# Minibinder mutations against a GreA/GreB family elongation factor

The target is a GreA/GreB family elongation factor from an unclassified Halomonas, possibly a single domain of it.

Target sequence: MEKIEELAAGAGGDPSVASIDRMIRIVDLSTGERRTYTLTEPGKANPRRGLVSIFSPLGAALLSSKVGEVVKVVMMGFEKEVRIIEVQ

Starting binder sequence: SRRRRELAERILTRLDDFIELMPGLPALEELADAIERLIETSGPTPADLRSFASDLDAIRRSAAGEPELRGFAERVRRTLEEEEPGLAGLAQ

A model of the two together, with the target as the first chain:
């Protein structure tokens, strides 16, 4: 068992994990377009400005995902896959 | 009316969820802005709801090559019509 893996996964301080108040850059796998979002609590959300609620379909799908992961977002008979390329 | 304001808020949430994932749709973004403004001020009138339905139908008609947008616009328009039966046929 690698202690390094345990430390990297510890306490939610992992810099590669999408979490509240972090800026997340993604790539839309169908178009190659890159977009940047900030995950927020619902009261601070402004979707048209890239401030995405953790309770929205996109925000919920991104929450706790890691850089490199492909995330599927599903809404109203519509789905899209995005890859997380940066978390800040 | 409170019921119309709540319906407009639900519609706005659905538009914003779609816009987050599918940006660059000016007609949809303009509709979201208009709905938000009415919620924040006088609240929507029955005429405003008819206008929302008409705009959604126009978006649906213009989305021939974008099945996700077409389906989304149709479902949102149907929600409006189900919640406000007097709107049926206004945007068709």
């Amino acid at each position: 068992m690698e202690k390094i893996e345990e430390l990297a996964a510890g306490a939610g301080g992992d810099p590669s994990v999408a979490s509240i108040d972090r800026m997340i850059r993604i790539v839309d796998l169908s178009t190659g377009e890159r977009r940047t979002y900030t995950l927020t609590e619902p009261g601070k959300a402004n979707p048209r400005r890239g401030l995405v609620s953790i309770f929205s379909p996109l925000g919920a799908a991104l929450l706790s995902s890691k850089v490199g992961e492909v995330v599927k977002v599903v809404m109203m008979g519509f789905e899209k896959e995005v890859r997380i390329i940066e978390v800040q | 009316s409170r019921r119309r304001r709540e319906l407009a808020e639900r519609i706005l949430t659905r538009l914003d969820d779609f816009i987050e994932l599918m940006p660059g749709l000016p007609a949809l973004e303009e509709l979201a802005d208009a709905i938000e403004r009415l919620i924040e001020t006088s609240g929507p009138t029955p005429a405003d709801l008819r206008s929302f339905a008409s705009d959604l139908d126009a978006i649906r008609r213009s989305a021939a090559g974008e099945p996700e947008l077409r389906g989304f616009a149709e479902r949102v328009r149907r929600t409006l019509e189900e919640e406000e039966p007097g709107l049926a046929g206004l945007a068709q």

All structures and binding outcomes here are computed, with nothing measured in the lab.

## Helix 1, its loop and helix 2

Trial 1 makes E20Y and M22Q in the starting design, our first baseline. The variant is predicted to be neither a stronger nor a weaker binder. In the baseline, E20 of helix 1 hydrogen-bonds to the target's S56 and Y37 backbone and rests against P47 and V52, while M22, in the following loop, lies on the target's F78 and K80. The variant docks differently: Y20 bonds to the backbone of target P42 and touches A45, and Q22 meets target M75. One arrangement seems to replace another at no gain, and the baseline stays.

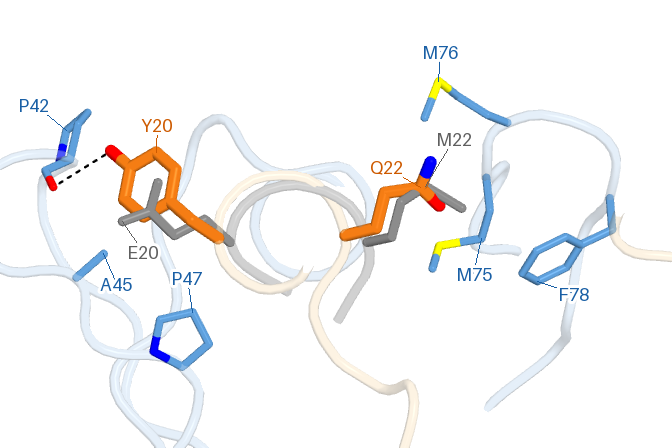
E20Y and M22Q near target P42, A45 and M75, with the old binder laid onto the new pose, old side chains in gray, new ones in orange and target residues in blue. Dashes in these pictures mark polar contacts in a single prediction; a bond that most other predictions lack is treated as absent in the text.

Trial 2 is P23A, and the predicted call is worse. The binder's P23 sits in the loop after helix 1, against R35 on a target strand. With alanine, the binder cannot be placed with confidence. Proline restricts the backbone as well as offering a contact surface, so the mutation may both loosen the loop and shrink the contact. P23 stays.

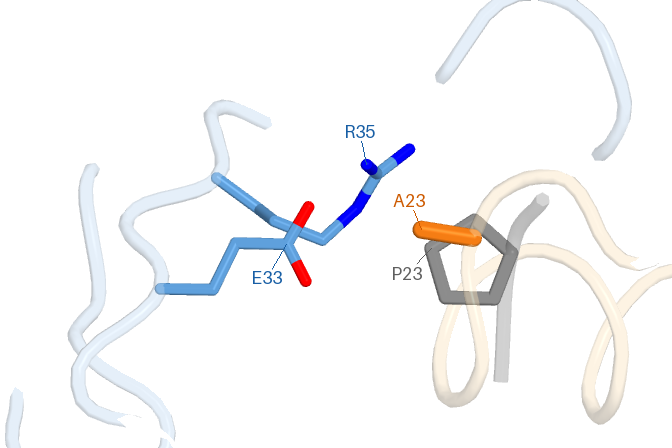
P23A near target E33 and R35, laid onto the baseline pose.

Trial 3 tests E36K, which in the modelled complex appears to be a weaker binder. E36, on binder helix 2, forms a salt bridge with R48 in a target loop. The lysine variant has no reliable docking, plausibly because it puts a positive charge beside the arginine where a negative one had been. The baseline keeps E36.

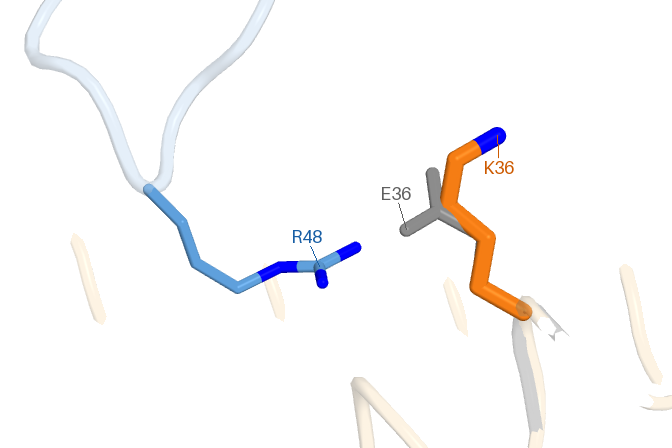
E36K beside target R48, laid onto the baseline pose.

In trial 4, with D16W, predicted affinity falls relative to the baseline. D16 on helix 1 also forms a salt bridge with target R48, and it leans on the neighboring P47. Tryptophan removes the charge and adds a bulky ring, and the binder's position becomes uncertain. Either change could be responsible, and D16 is retained.

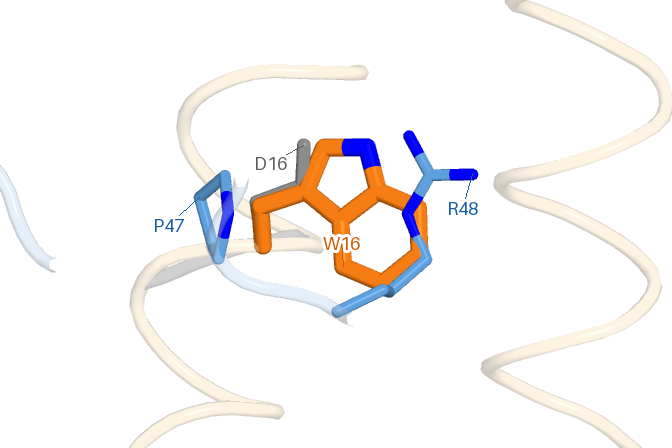
D16W near target P47 and R48, laid onto the baseline pose.

Trial 5 introduces L12P, which is expected to lose affinity. The binder's L12 only grazes target R48, so that contact hardly explains why the variant finds no dependable pose. The likelier cause lies within the binder: proline lacks the backbone hydrogen that a helix needs and may distort helix 1, which carries much of the interface. The mutation is dropped.

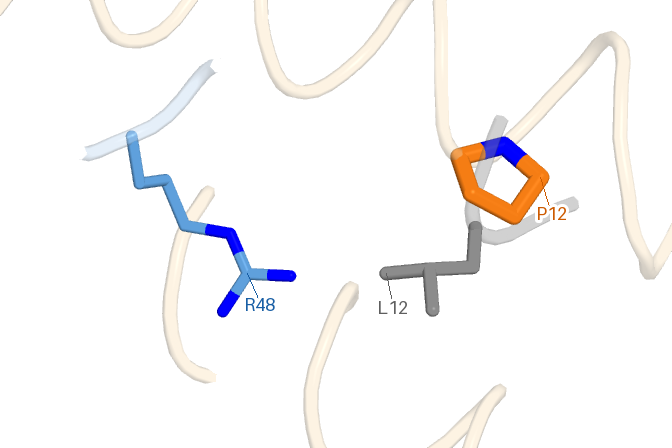
L12P near target R48, laid onto the baseline pose.

## Binder positions 16 to 22 and their neighbors

Trial 6 builds E20K from the baseline. Its predicted binding is about as strong as before. The glutamate's hydrogen bonds to target Y37 and S56 are gone, and the binder shifts to another pose in which K20 merely brushes the target's A45, P47 and S56. As in trial 1, a level outcome hides a changed binding mode, so it does not show that lysine suits the original site. The baseline is unchanged.

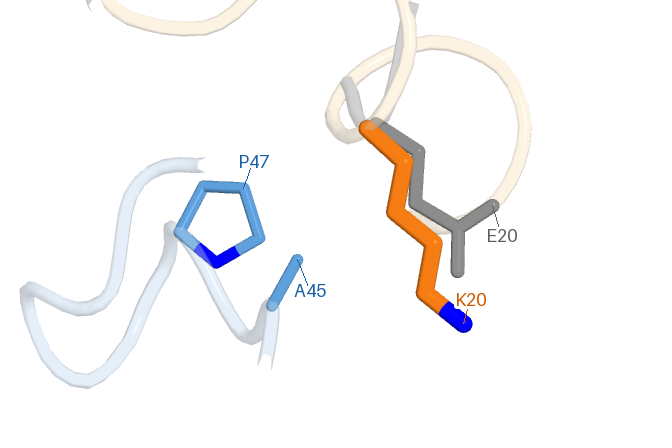
E20K near target A45 and P47, with the old binder laid onto the new pose.

Trial 7 is M22F, and the predicted call is far better. The new loop residue touches the same target residues as methionine did, F78 and K80. Nearby, the binder's F72 gains contact with target F78 while its L21 loses it. A flat, rigid ring probably fits the target's phenylalanine and the hydrocarbon stem of its lysine better than a flexible methionine can. M22F is carried forward as the new baseline.

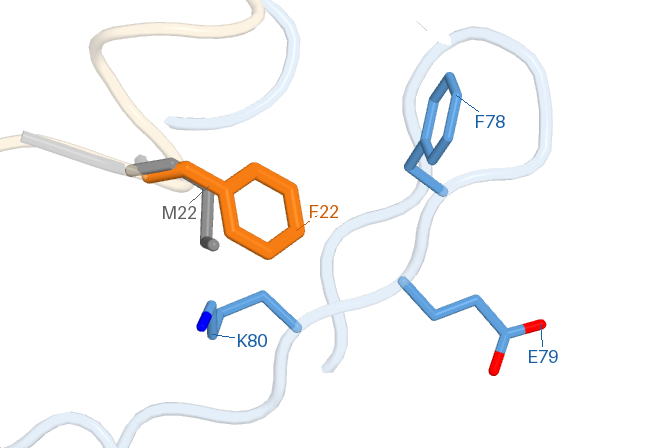
M22F beside target F78, E79 and K80.

Trial 8 combines E20D and D33S. Modelled with the target, this variant looks like a far weaker binder. D20 still bonds to the backbone of target Y37 and touches L58, as E20 does in this baseline, but it loses the S56 hydrogen bond and the contacts with P47 and V52. On helix 2, S33 offers target R48 a hydrogen bond in place of a salt bridge. Binder R75 gains contact with target F78. Shorter reach and lost charge are both plausible costs that this pair cannot separate, and neither mutation is kept.

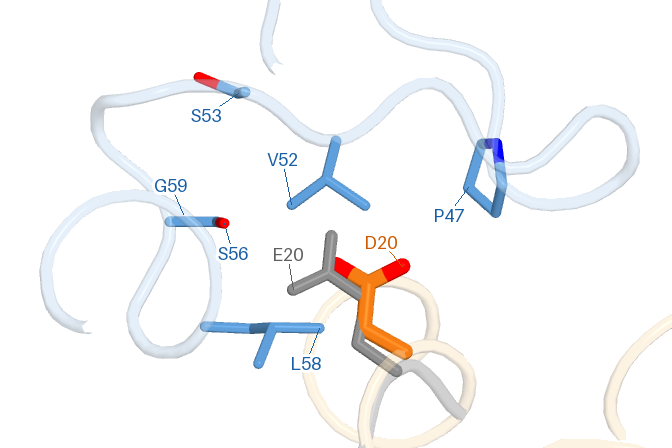
E20D among target P47, V52, S56 and L58.

In trial 9, with D16E, computed affinity falls steeply. E16 preserves both the salt bridge to target R48 and the contact with P47. Elsewhere, binder I19 loses R48, while binder L21 and R75 pick up the target's M75 and F78, respectively. The longer side chain may displace the arginine from I19, but the contacts do not account for so large a loss. D16 stays.

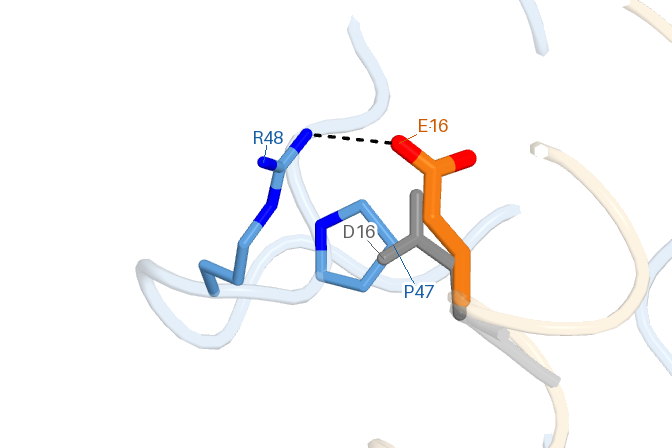
D16E beside target P47 and R48.

Trial 10 pairs F22V with A32W, a variant expected to lose much of its affinity. Valine removes the ring that lies against target F78 and K80. On helix 2, tryptophan replaces a small alanine that sits close to target R48. No trustworthy complex emerges, which could reflect a gap at the first site, crowding at the second, or both. The baseline stands.

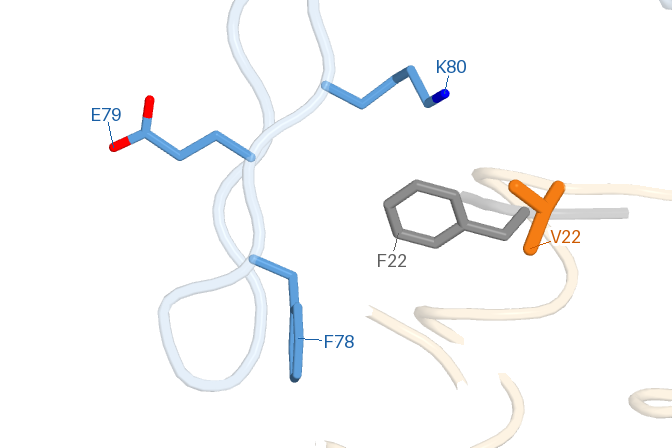
F22V near target F78, E79 and K80, laid onto the baseline pose.

## The target's M75, M76 and F78 surface

Trial 11 adds R14E and E68P to the baseline. The result is predicted to be a far weaker binder. R14 on helix 1 rests against target M76, whereas E14 only skims M75. P68, on helix 4, still touches target F78, but the binder's F18, F22 and F72 all lose that ring. New contacts from binder F18 to target M76 and from L21 to M75 evidently do not compensate. Proline may disturb helix 4 and the aromatic cluster, though the charge reversal could also contribute. Both mutations are discarded.

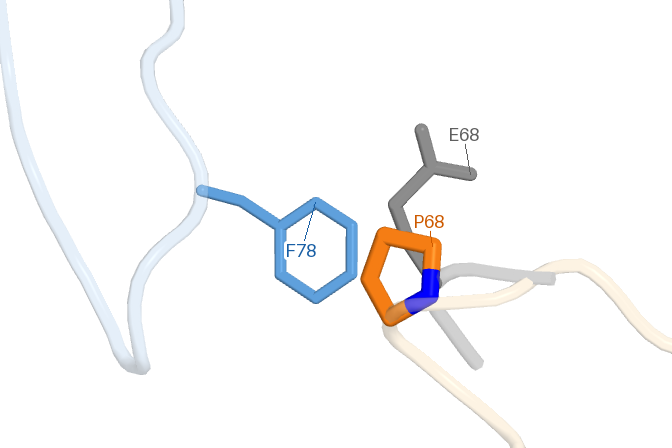
E68P beside target F78.

Trial 12 is F18S, and the predicted call is far worse. F18 projects from helix 1 onto the target's M75 and F78, both on strands. A small, polar serine can cover little of this nonpolar surface, and the variant yields no convincing pose. This single mutation suggests that F18 is an anchor, and the baseline keeps it.

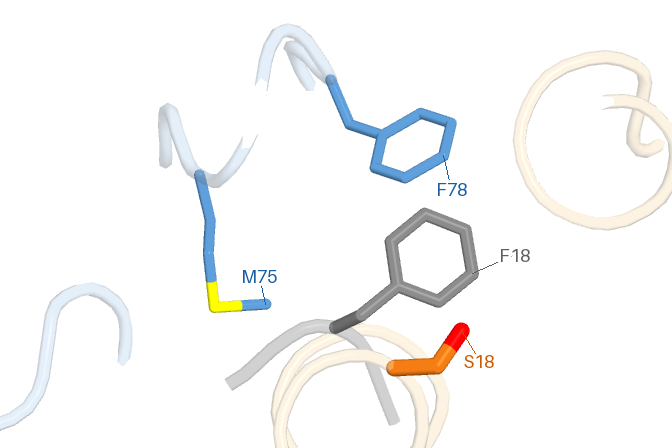
F18S near target M75 and F78.

Trial 13 tests L21V with A32L, which appears in the model to be a far weaker binder. In this baseline, L21 of helix 1 reaches the target's L58 and V73, and A32 lies against target R48. The variant's placement is unresolved. Valine is shorter and less suited to helices than leucine, while added bulk at position 32 may crowd the arginine. Neither can be blamed alone, and neither is kept.

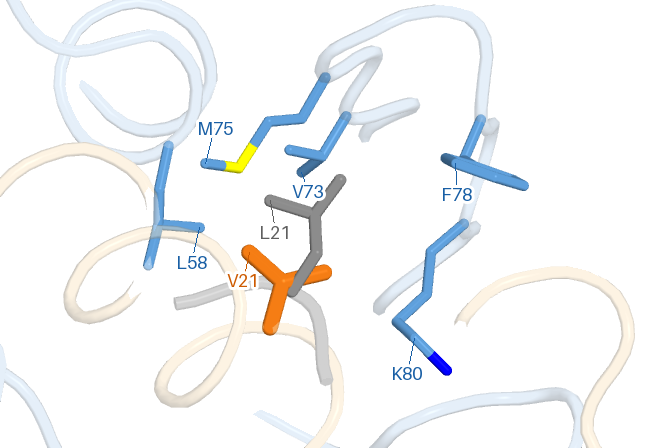
L21V among target L58, V73, M75, F78 and K80.

In trial 14, with R14L and G71A, predicted affinity rises. L14 makes only light contact with the target's M75 and M76, where arginine lay against M76. On helix 4, G71 scarcely reaches target F78, but A71 settles against it. The added methyl group may fill a small gap and steady the helix, and leucine may suit the nonpolar surroundings. The gain belongs to the pair, and both mutations join M22F in the new baseline.

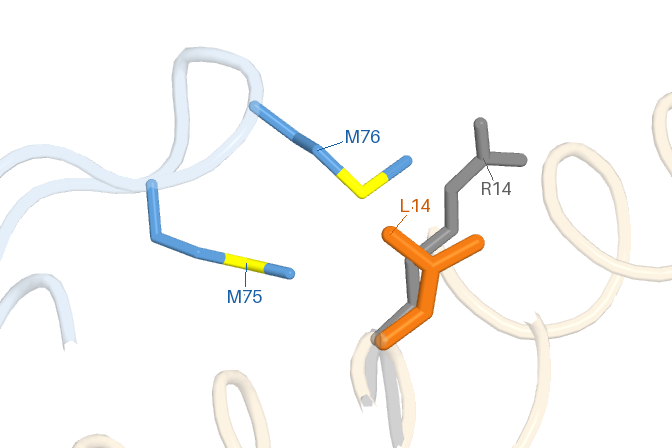
R14L near target M75 and M76.

## Along helices 1, 2 and 4

Trial 15 applies E20K to this baseline, and the variant is expected to lose a great deal of affinity. E20 hydrogen-bonds to the target's S56 and Y37 backbone while nestling among P47, V52 and L58. Lysine cannot accept hydrogen bonds as a carboxylate does, and no settled pose appears. The same mutation was level in trial 6, perhaps because an alternative pose could match that weaker baseline. An outcome depends on the design receiving the mutation, and here E20 stays.

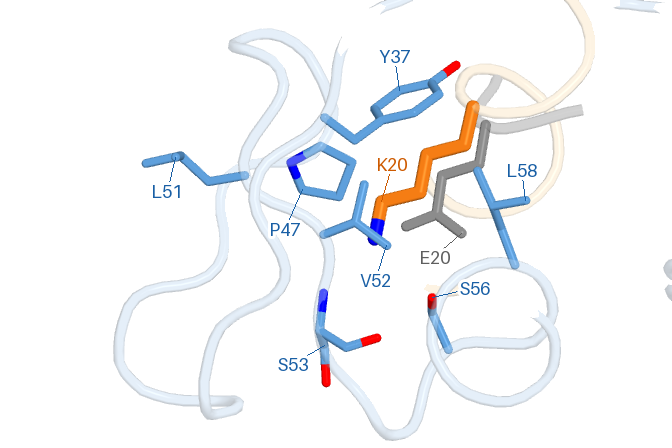
E20K near target Y37, P47, V52, S56 and L58, laid onto the baseline pose.

Trial 16 makes E68R on the baseline, giving a binder predicted to be weaker. Like glutamate, the arginine on helix 4 lies against target F78. Binder L21 gains contact with target L58 and trades its packing against K80 for a backbone hydrogen bond. These small shifts do not clearly explain the loss, although a new positive charge in the vicinity of target K80 could be unfavorable. E68 is retained.

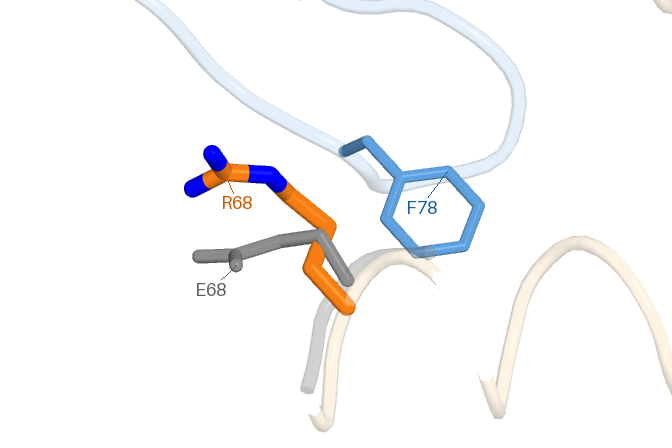
E68R beside target F78.

Trial 17 combines L21Y and E36W, and the predicted call is far worse. L21 now sits against the target's V73 and K80, where a larger tyrosine may not fit. Tryptophan at position 36 removes a salt bridge to target R48, as lysine did in trial 3. The variant cannot be docked reliably. The lost bridge is a reasonable suspect, but tyrosine's share is unknown, and both mutations are dropped.

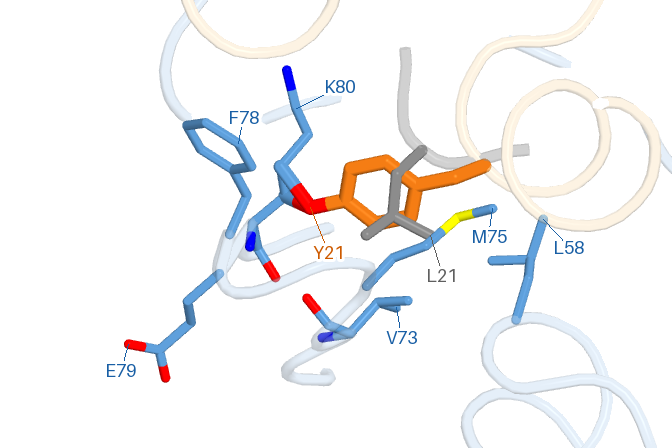
L21Y among target L58, V73, M75, F78 and K80.

Trial 18 pairs D16V with F18I, and the modelled variant seems a far weaker binder. Valine gives up the salt bridge to target R48, and isoleucine removes the ring facing target M75 and F78. Both also branch close to the backbone, which can be awkward in a helix. The binder's position is left in doubt. Each site has already proved sensitive alone in the predictions, so either could be responsible. The baseline holds.

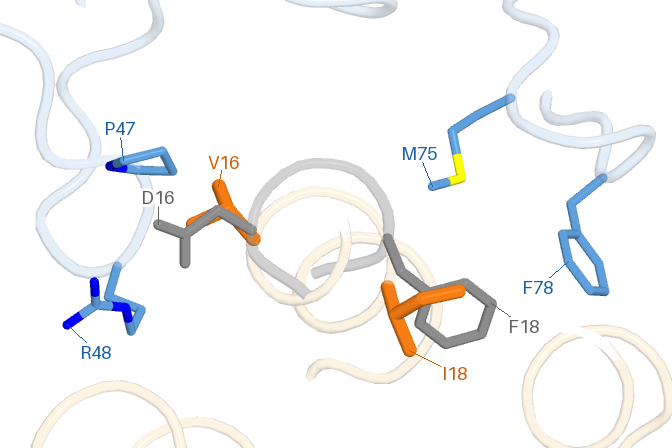
D16V and F18I near target P47, R48, M75 and F78, laid onto the baseline pose.

In trial 19, with D17L, computed affinity falls sharply. D17 on helix 1 touches the target's P57 and M75, nonpolar neighbors that might seem to invite leucine. Yet the variant has no credible pose. The contacts do not explain this, though aspartate's smaller size or its charge may matter. D17 stays.

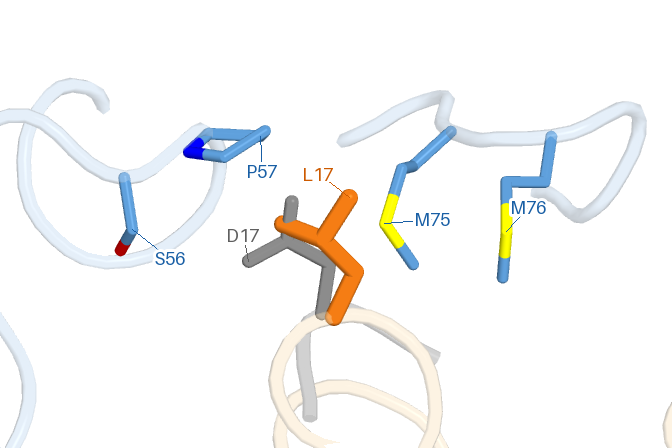
D17L near target S56, P57, M75 and M76.

## The interface as a whole

The best design is the baseline from trial 14, carrying R14L, M22F and G71A. It has a confidently modelled interface and is predicted to bind far better than the starting design.

Final binder sequence: SRRRRELAERILTLLDDFIELFPGLPALEELADAIERLIETSGPTPADLRSFASDLDAIRRSAAGEPELRAFAERVRRTLEEEEPGLAGLAQ

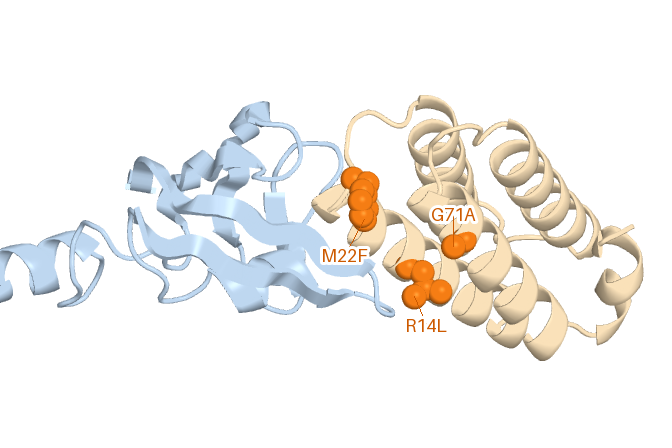
The final complex, with the target in pale blue, the binder in pale orange and the side chains that differ from the start as orange spheres.

The predictions favor close nonpolar packing around the target's M75, M76 and F78. The binder supplies phenylalanines at positions 18, 22 and 72, with F22 the clearest single gain. L14 and A71 are favored as a pair. L21 covers target V73 and K80, and the untested binder R75 bonds to the backbone of target M76.

Around target R48, the predictions favor acidic side chains at binder positions 16, 33 and 36, with aspartate specifically at 16. Binder I19 and a small A32 sit alongside, although the evidence at 32 and 33 comes only from paired mutations. Between the two patches, glutamate at position 20 has the reach and hydrogen-bond acceptors for target Y37 and S56. Aspartate is preferred to leucine at 17, and proline to alanine at 23, beside target R35.

The changes to avoid, by these predictions, are positive charge at binder positions 20, 36 and 68, proline in helix 1 and probably helix 4, loss of the rings facing target F78, and extra bulk near target R48. Even a mutation that keeps its charge and contacts, as D16E does, can be costly in the model.